A histidine on a loop is the landmark of this site on a bacterial translation elongation factor-like protein. Around it lie a strand bearing a phenylalanine and further loops carrying arginines. The binder is an antibody Fv, with residues numbered sequentially along each chain. Every structure and outcome here is computed, and none rests on a binding measurement.

Target: MGRVVAFFRIPVVAVIKVARGARLKTGDAIRIKGHTTDLKLTVSSLQVNHQSVPEAGPRDEVGLKVPSRARRGDRVYLPPA

Starting design: VH: EVQLVESGGGLIQPGGSLRLSCAASGLTLSDYDMHWVRQAPGKGLEWVSVLTTKGKTNYADSVKGRFTISRNNSKNTLYLQMNSLRAEDTAIYYCARNSYTFLASWGQGTLVTVSS VL: DIQMTQSPSSVSASVGDRVTITCRASQGIDYELAWYQQKPGKAPQLLIYAANLLQSGVPPRFSGSGSGTDFTLTITSLQPEDFASYYCQQMDENGIMTFGGGTKVEIK

Co-folded model of the target and the binder:
């Protein structure tokens, strides 16, 4: 679904590159998982080009608030419905 | 389109006061931390102040106690009240919008000259 | 407070040259570093964020690298519109920002 490309520790925001063929919208349940990371969250807000949007499309770089640190290379999943 | 437009600069004597304004369009100022950054003629960028979305403020040591950052949400305008001005406060003053840990949008700046 | 030491302070270069600008933080800032370009008489503009991510609309001849304390900005084929001043920047947990001293890139 996507990968973490940056994390900003002060606002506690992960920047995610959305995969080709994927979309992400506010209200989605997602999981961010990597070697040191396993986070489950509901998307509360999204930023594209540093502005709030309700939805992000394929290949967008998206900022979203996360509950704790994510690391570059962590993968983003949609859990099964 | 996001625009930030500063105004209120001018020539003032040392010890005087000015209030700078930064009118915003294309965004709601209260949704973002906002900064003032200044640049003396021929010099680099110097951070001046921040106003957070929660109303917290911070200032550079060189202006602390003399400058006050504020906003008026109904006018979507950021302010910098500058008191007890000194020659070393001479600069172009920019307002800028915080995104994550950097400044994503900048105004064009307004010149403040403090001279006898 | 975190200090940002930027070098060189100026560089004379020709169109087509490769230019490298460095920035050092006085303590670790992970990769939370931004680069700005300022053309004469204009406001600064965001160029790179998170050390290596290009802002929308920035040409691919610009690149950034580094983490921790040492960072670089590289222009791989200098163009006439790239003659400008460049600044690095970080922000601490209190929203206090520190800029590097700047690098003026001038035509030779």
């Amino acid at each position: 679904m996507g990968r973490v490309v940056a994390f900003f520790r002060i606002p506690v925001v992960a920047v995610i590159k959305v995969a080709r063929g994927a979309r992400l919208k506010t209200g989605d349940a997602i999981r961010i998982k990597g070697h040191t990371t396993d986070l489950k969250l509901t998307v509360s807000s999204l930023q594209v080009n540093h502005q709030s949007v309700p939805e992000a499309g394929p290949r967008d770089e998206v900022g979203l608030k996360v509950p704790s640190r994510a690391r570059r290379g962590d993968r983003v999943y949609l859990p099964p419905a | 389109e996001v625009q930030l437009v500063e105004s209120g600069g001018g020539l003032i004597q040392p010890g005087g006061s000015l209030r700078l304004s930064c009118a915003a369009s294309g965004l709601t100022l209260s949704d973002y931390d906002m900064h003032w950054v200044r640049q003396a003629p021929g010099k680099g960028l110097e951070w001046v102040s921040v106003l957070t979305t929660k109303g917290k403020t911070n200032y550079a040591d060189s202006v602390k106690g003399r400058f006050t950052i504020s906003r008026n949400n109904s006018k979507n305008t950021l302010y910098l009240q500058m008191n007890s001005l000194r020659a070393e406060d001479t600069a172009i003053y920019y307002c800028a919008r915080n995104s994550y840990t950097f400044l994503a949008s900048w105004g064009q700046g307004t010149l403040v000259t403090v001279s006898s | 407070d975190i200090q940002m030491t930027q070098s060189p302070s100026s560089v004379s270069a020709s169109v087509g040259d490769r230019v490298t600008i460095t920035c050092r933080a006085s303590q670790g800032i992970d990769y939370e570093l931004a680069w700005y370009q300022q053309k004469p008489g204009k406001a600064p503009q965001l160029l790179i964020y998170a050390a290596n991510l290009l802002q929308s609309g920035v040409p691919p001849r610009f690149s950034g690298s580094g983490s921790g304390t040492d960072f670089t900005l590289t222009i791989t084929s200098l163009q006439p519109e790239d003659f400008a001043s460049y600044y690095c920047q970080q922000m601490d947990e209190n929203g206090i920002m520190t800029f590097g001293g700047g690098t003026k890139v001038e035509i030779k």

At the outset, CDR-H3 and light-chain Tyr49 and Gln55 surround the target's His50, and both chains pack against its Phe8. Each trial applies one or more replacements to the template, meaning the best design so far.

The light-chain N52R variant is predicted to bind the target about as well as the template, which is retained. In CDR-L2, Asn52 hydrogen-bonds to target Arg72, whereas arginine packs against it, bringing like charges together. Light-chain Ala50 loses its backbone hydrogen bond to Arg72 while heavy-chain Ser99 gains a bond to target Gln47, so the changes may cancel.

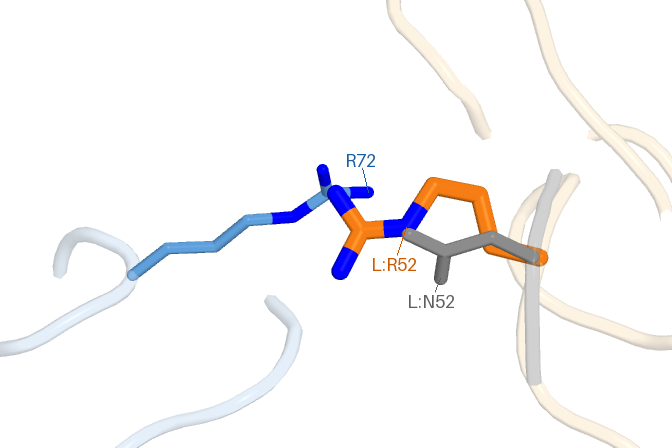
Light-chain N52R beside target Arg72, with the old side chain in gray, the new one in orange and the target in blue. These views use one predicted model apiece and draw its polar contacts as dashes; only those that persist from model to model count as bonds in the text.

The light-chain Y49K variant is expected to lose affinity and is dropped. This framework tyrosine lies against target His50 and hydrogen-bonds to Glu61. Lysine could in principle pair with the glutamate, but it has no ring to offer the histidine, which may be why the variant cannot be placed reliably.

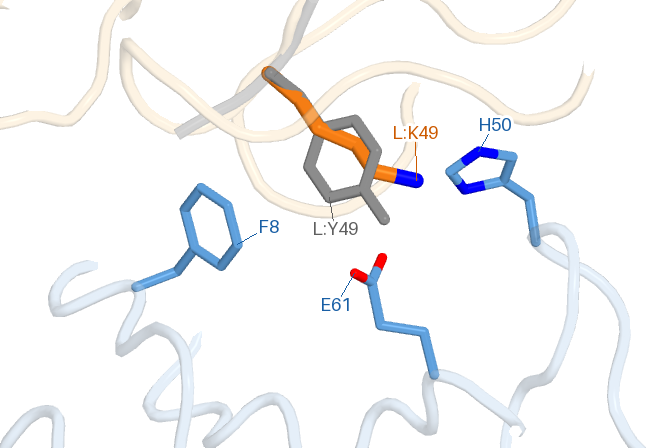
Light-chain Y49K with target Phe8, His50 and Glu61.

What heavy-chain Y100F+T101I produces is weaker predicted binding, so the template stands. In CDR-H3, Tyr100 packs on target Phe8 and Val13 and hydrogen-bonds to the Gly63 backbone, while Thr101 touches Phe8. Both replacements remove a hydroxyl, and the binding geometry becomes uncertain. This trial cannot apportion the loss between them.

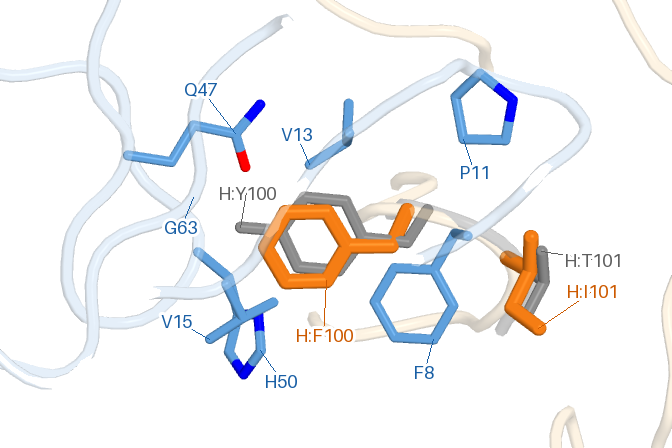
Heavy-chain Y100F+T101I near target Phe8, Val13 and Gly63.

With light-chain Y49F+D92N, binding is expected to decrease, and neither replacement is kept. Phenylalanine preserves the ring at position 49 but cannot hydrogen-bond to target Glu61. Asp92, in CDR-L3, only grazes target Ile10, and asparagine removes its charge. The missing hydroxyl is a plausible cause, but the two changes come together and yield no dependable model of the complex.

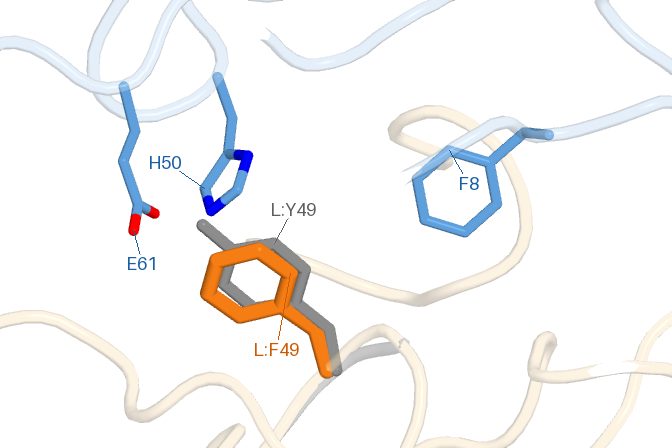
Light-chain Y49F laid onto the template's pose, with target Phe8, His50 and Glu61.

For modelled binding, light-chain D30W is inconsequential, and aspartate stays. This CDR-L1 position trades a salt bridge with target Arg69 for packing against Arg9 and Arg69. A tryptophan ring can lie along arginine side chains, which may compensate for the lost charge pair.

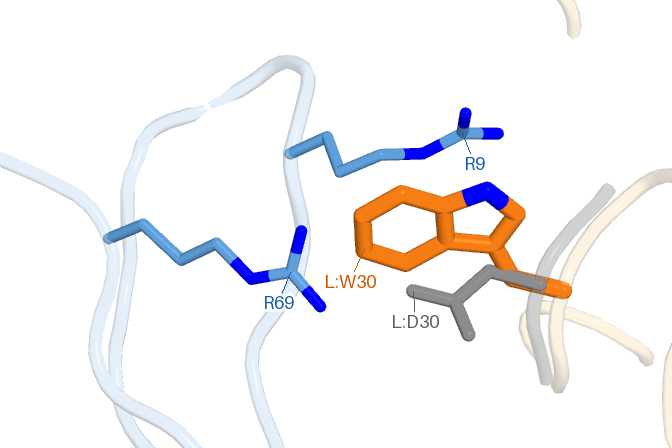
Light-chain D30W with target Arg9 and Arg69.

The heavy-chain Y100I variant is predicted to bind worse and is set aside. Isoleucine is hydrophobic, but it is shorter than tyrosine and has no hydroxyl. It probably cannot cover target Phe8 and Val13 while also reaching Gly63, although the model is too uncertain to show this.

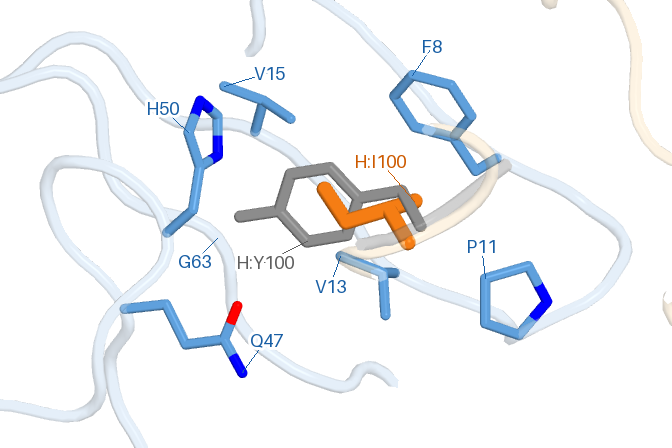
Heavy-chain Y100I near target Phe8, Val13 and Gly63.

The heavy-chain R97P variant is expected to lose affinity, leaving the template unchanged. Arg97, at the base of CDR-H3, hydrogen-bonds to the backbone of target His50. Proline cannot donate that bond and may also distort the loop. No clear binding mode emerges to distinguish these explanations.

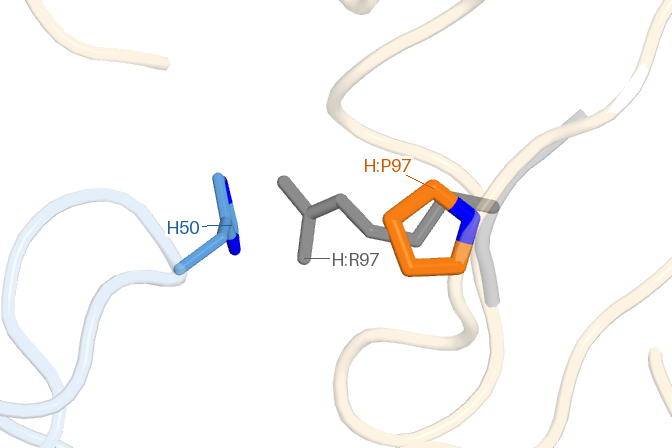
Heavy-chain R97P with target His50.

Light-chain L53I produces essentially unaltered predicted binding and is not adopted. Leucine and isoleucine both pack on target Val5 from CDR-L2, suggesting that this hydrophobic contact tolerates either branching pattern.

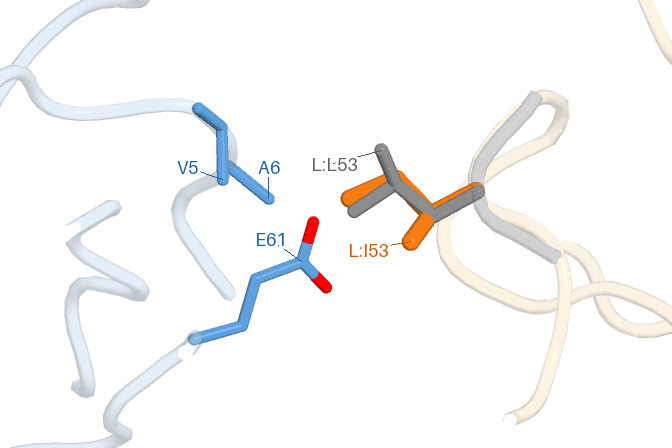
Light-chain L53I with target Val5, Ala6 and Glu61.

With heavy-chain F102L, binding is expected to increase greatly, and this variant becomes the template. In CDR-H3, Phe102 contacts both Phe8 and His50 of the target, while leucine keeps only His50. Its neighbors, however, gain contacts: heavy-chain Tyr100 and light-chain Leu46 now pack on His50, and light-chain Tyr49 reaches Phe8. The smaller side chain appears to let both chains settle more closely around these target rings.

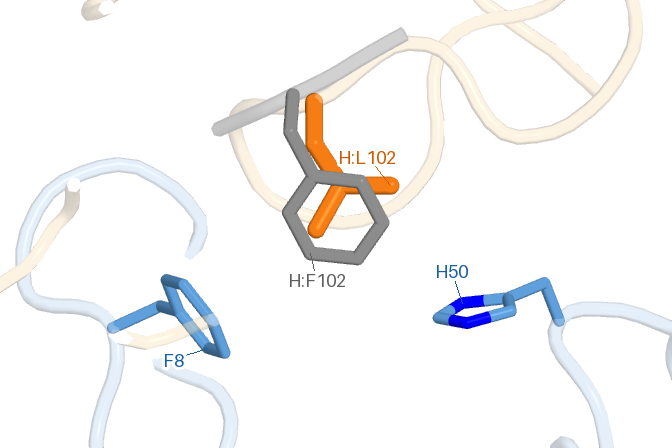
Heavy-chain F102L with target Phe8 and His50.

For predicted binding, light-chain E93K is very harmful and is rejected. Glu93 in CDR-L3 packs on target Ile10, and the lysine variant has no trustworthy placement. Charge reversal near an arginine-bearing loop might be unfavorable, but Glu93 has no salt bridge to lose, so the contacts leave the size of the drop unexplained.

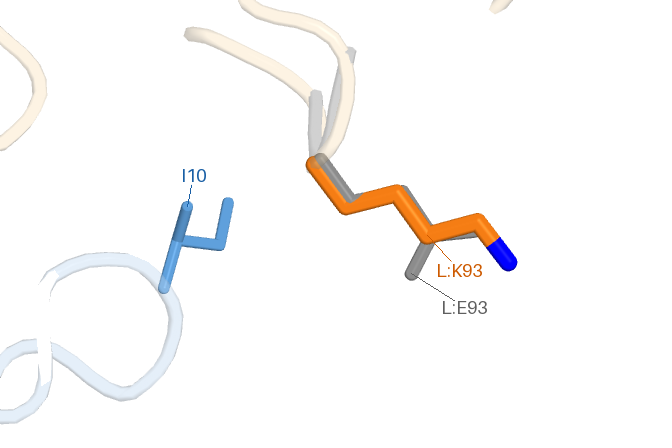
Light-chain E93K laid onto the template's pose, with target Ile10.

The heavy-chain N98Q variant is predicted to bind better and takes over as the template. Neither asparagine nor the longer glutamine makes lasting contact with the target from this CDR-H3 position. Light-chain Met91 regains the packing on target Ile10 that it has in the starting design, so the benefit may be indirect, perhaps through loop shape.

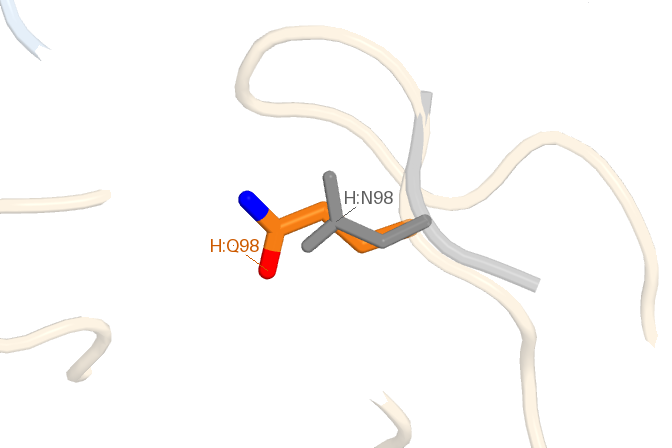
Heavy-chain N98Q, with no target residue near enough to be drawn.

The light-chain E32G+S56A variant is expected to lose much of its affinity and is discarded. Glu32 in CDR-L1 packs on target Phe8 and engages Arg9 through both a backbone hydrogen bond and a salt bridge. Ser56 in CDR-L2 merely brushes target Asn49. Stripping away the glutamate side chain is the likelier cause, but it is not tested alone and the variant's position on the target is unresolved.

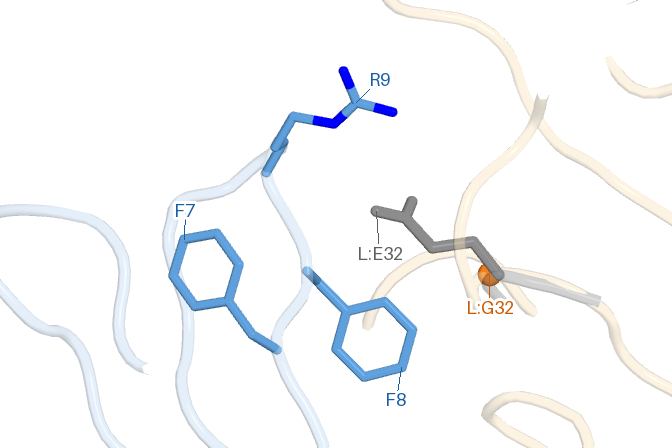
Light-chain E32G with target Phe7, Phe8 and Arg9.

What heavy-chain Y100H + light-chain M91F produces is far weaker predicted binding, and the template holds. Tyr100 by now packs on target Phe8, Val13, Val15, His50 and Gly63, still bonding to the Gly63 backbone. Histidine is shorter and more polar, while phenylalanine puts a rigid ring where the flexible Met91 of CDR-L3 meets target Ile10. Either could spoil the fit, and no credible arrangement is found.

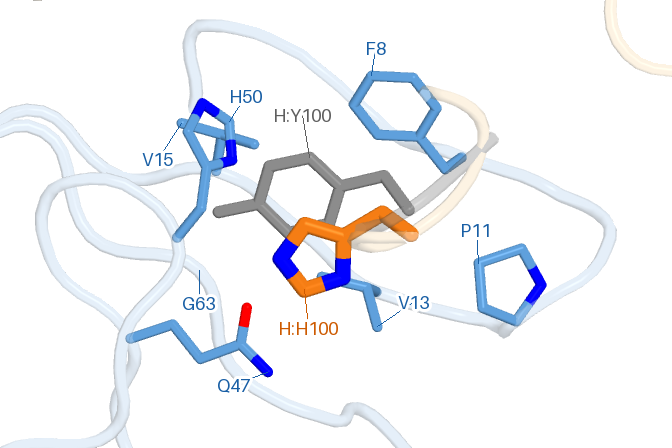
Heavy-chain Y100H laid onto the template's pose, near target Phe8, Val13, His50 and Gly63.

With heavy-chain T101I alone, binding is expected to decrease sharply, so threonine stays. Isoleucine keeps the contact with target Phe8 and adds Pro11. Elsewhere, light-chain Glu32 loses its salt bridge to target Arg9, and light-chain Leu53 leaves target Val5. The extra bulk may shift the Fv enough to cost more than the local packing gains.

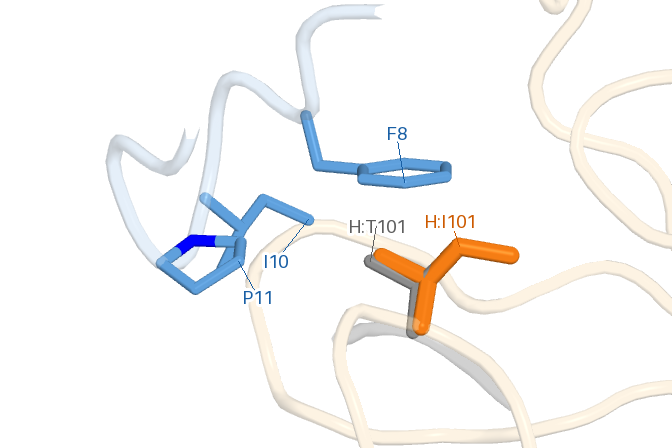
Heavy-chain T101I with target Phe8, Ile10 and Pro11.

For predicted binding, light-chain Y31E+N52R is beneficial, and the pair enters the template. In CDR-L1, Tyr31 packs on target Ala6 and Arg72 and hydrogen-bonds to the Phe7 backbone. Glutamate exchanges all this for a salt bridge with Arg72. The new Arg52 again lies against Arg72 instead of hydrogen-bonding to it, and now bonds to the target's Val5 backbone.

Light-chain Asp30 gains a salt bridge to target Arg9, light-chain Glu32 bonds to the Ile10 backbone, and heavy-chain Leu102 reaches Phe8. The Ala50 bond to Arg72 and the Met91 contact with Ile10 are lost from the light chain. Glu31 may ease the repulsion between the arginines. N52R alone is neutral on the starting design, but Y31E is never isolated, so the credit belongs to the pair.

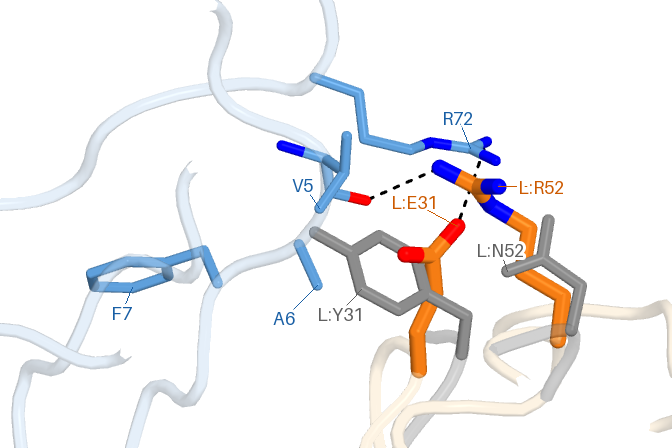
Light-chain Y31E+N52R with target Val5, Ala6, Phe7 and Arg72.

The light-chain E93K variant, made on this template, is predicted to bind about as well and is not kept. Glutamate and lysine alike now make only glancing contact with target Ile10. The contrast with the earlier steep loss suggests that this position matters less once the interface is anchored differently.

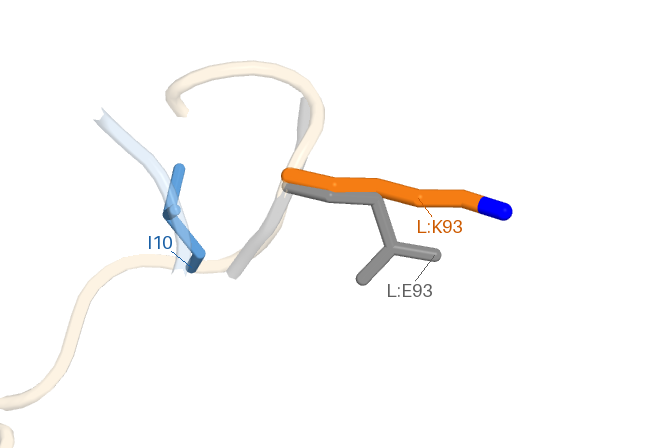
Light-chain E93K with target Ile10.

The best design overall carries heavy-chain N98Q+F102L and light-chain Y31E+N52R. It is predicted to bind far better than the starting design, with a confidently modelled interface.

Final design: VH: EVQLVESGGGLIQPGGSLRLSCAASGLTLSDYDMHWVRQAPGKGLEWVSVLTTKGKTNYADSVKGRFTISRNNSKNTLYLQMNSLRAEDTAIYYCARQSYTLLASWGQGTLVTVSS VL: DIQMTQSPSSVSASVGDRVTITCRASQGIDEELAWYQQKPGKAPQLLIYAARLLQSGVPPRFSGSGSGTDFTLTITSLQPEDFASYYCQQMDENGIMTFGGGTKVEIK

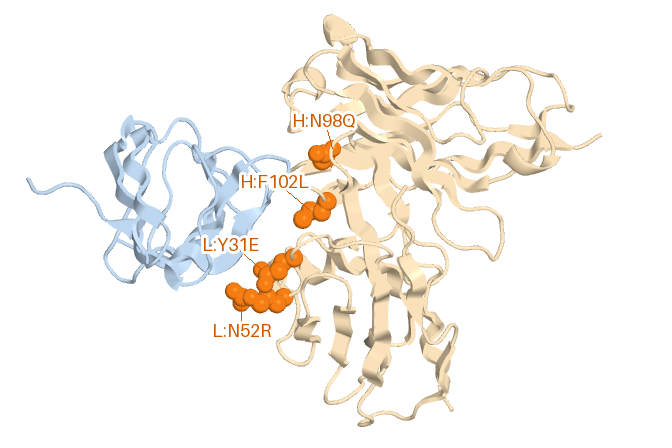
The whole final complex, with the target in pale blue, the binder in pale orange and side chains that differ from the start as orange spheres.

The predictions favor a binder that closes around the target's Phe8 and His50 without crowding them. On the heavy chain, that means leucine over phenylalanine at 102, a compact threonine at 101, tyrosine at 100 reaching the Gly63 backbone, and arginine at 97 bonding to the His50 backbone. Glutamine at 98 helps without steady contact. Light-chain Tyr49 supplies both a ring for packing and a hydroxyl for target Glu61.

Toward the target's Arg9, Arg69 and Arg72, the predictions favor an acidic CDR-L1 of Asp30, Glu31 and Glu32, with Glu31 accompanied by light-chain Arg52. There is some latitude at light-chain 30 for tryptophan and at 53 for isoleucine, while lysine at 93 is tolerated only in the later template. They argue against proline at heavy-chain 97, added bulk at heavy-chain 101, and giving up heavy-chain Tyr100, light-chain Tyr49 or, less certainly, light-chain Glu32.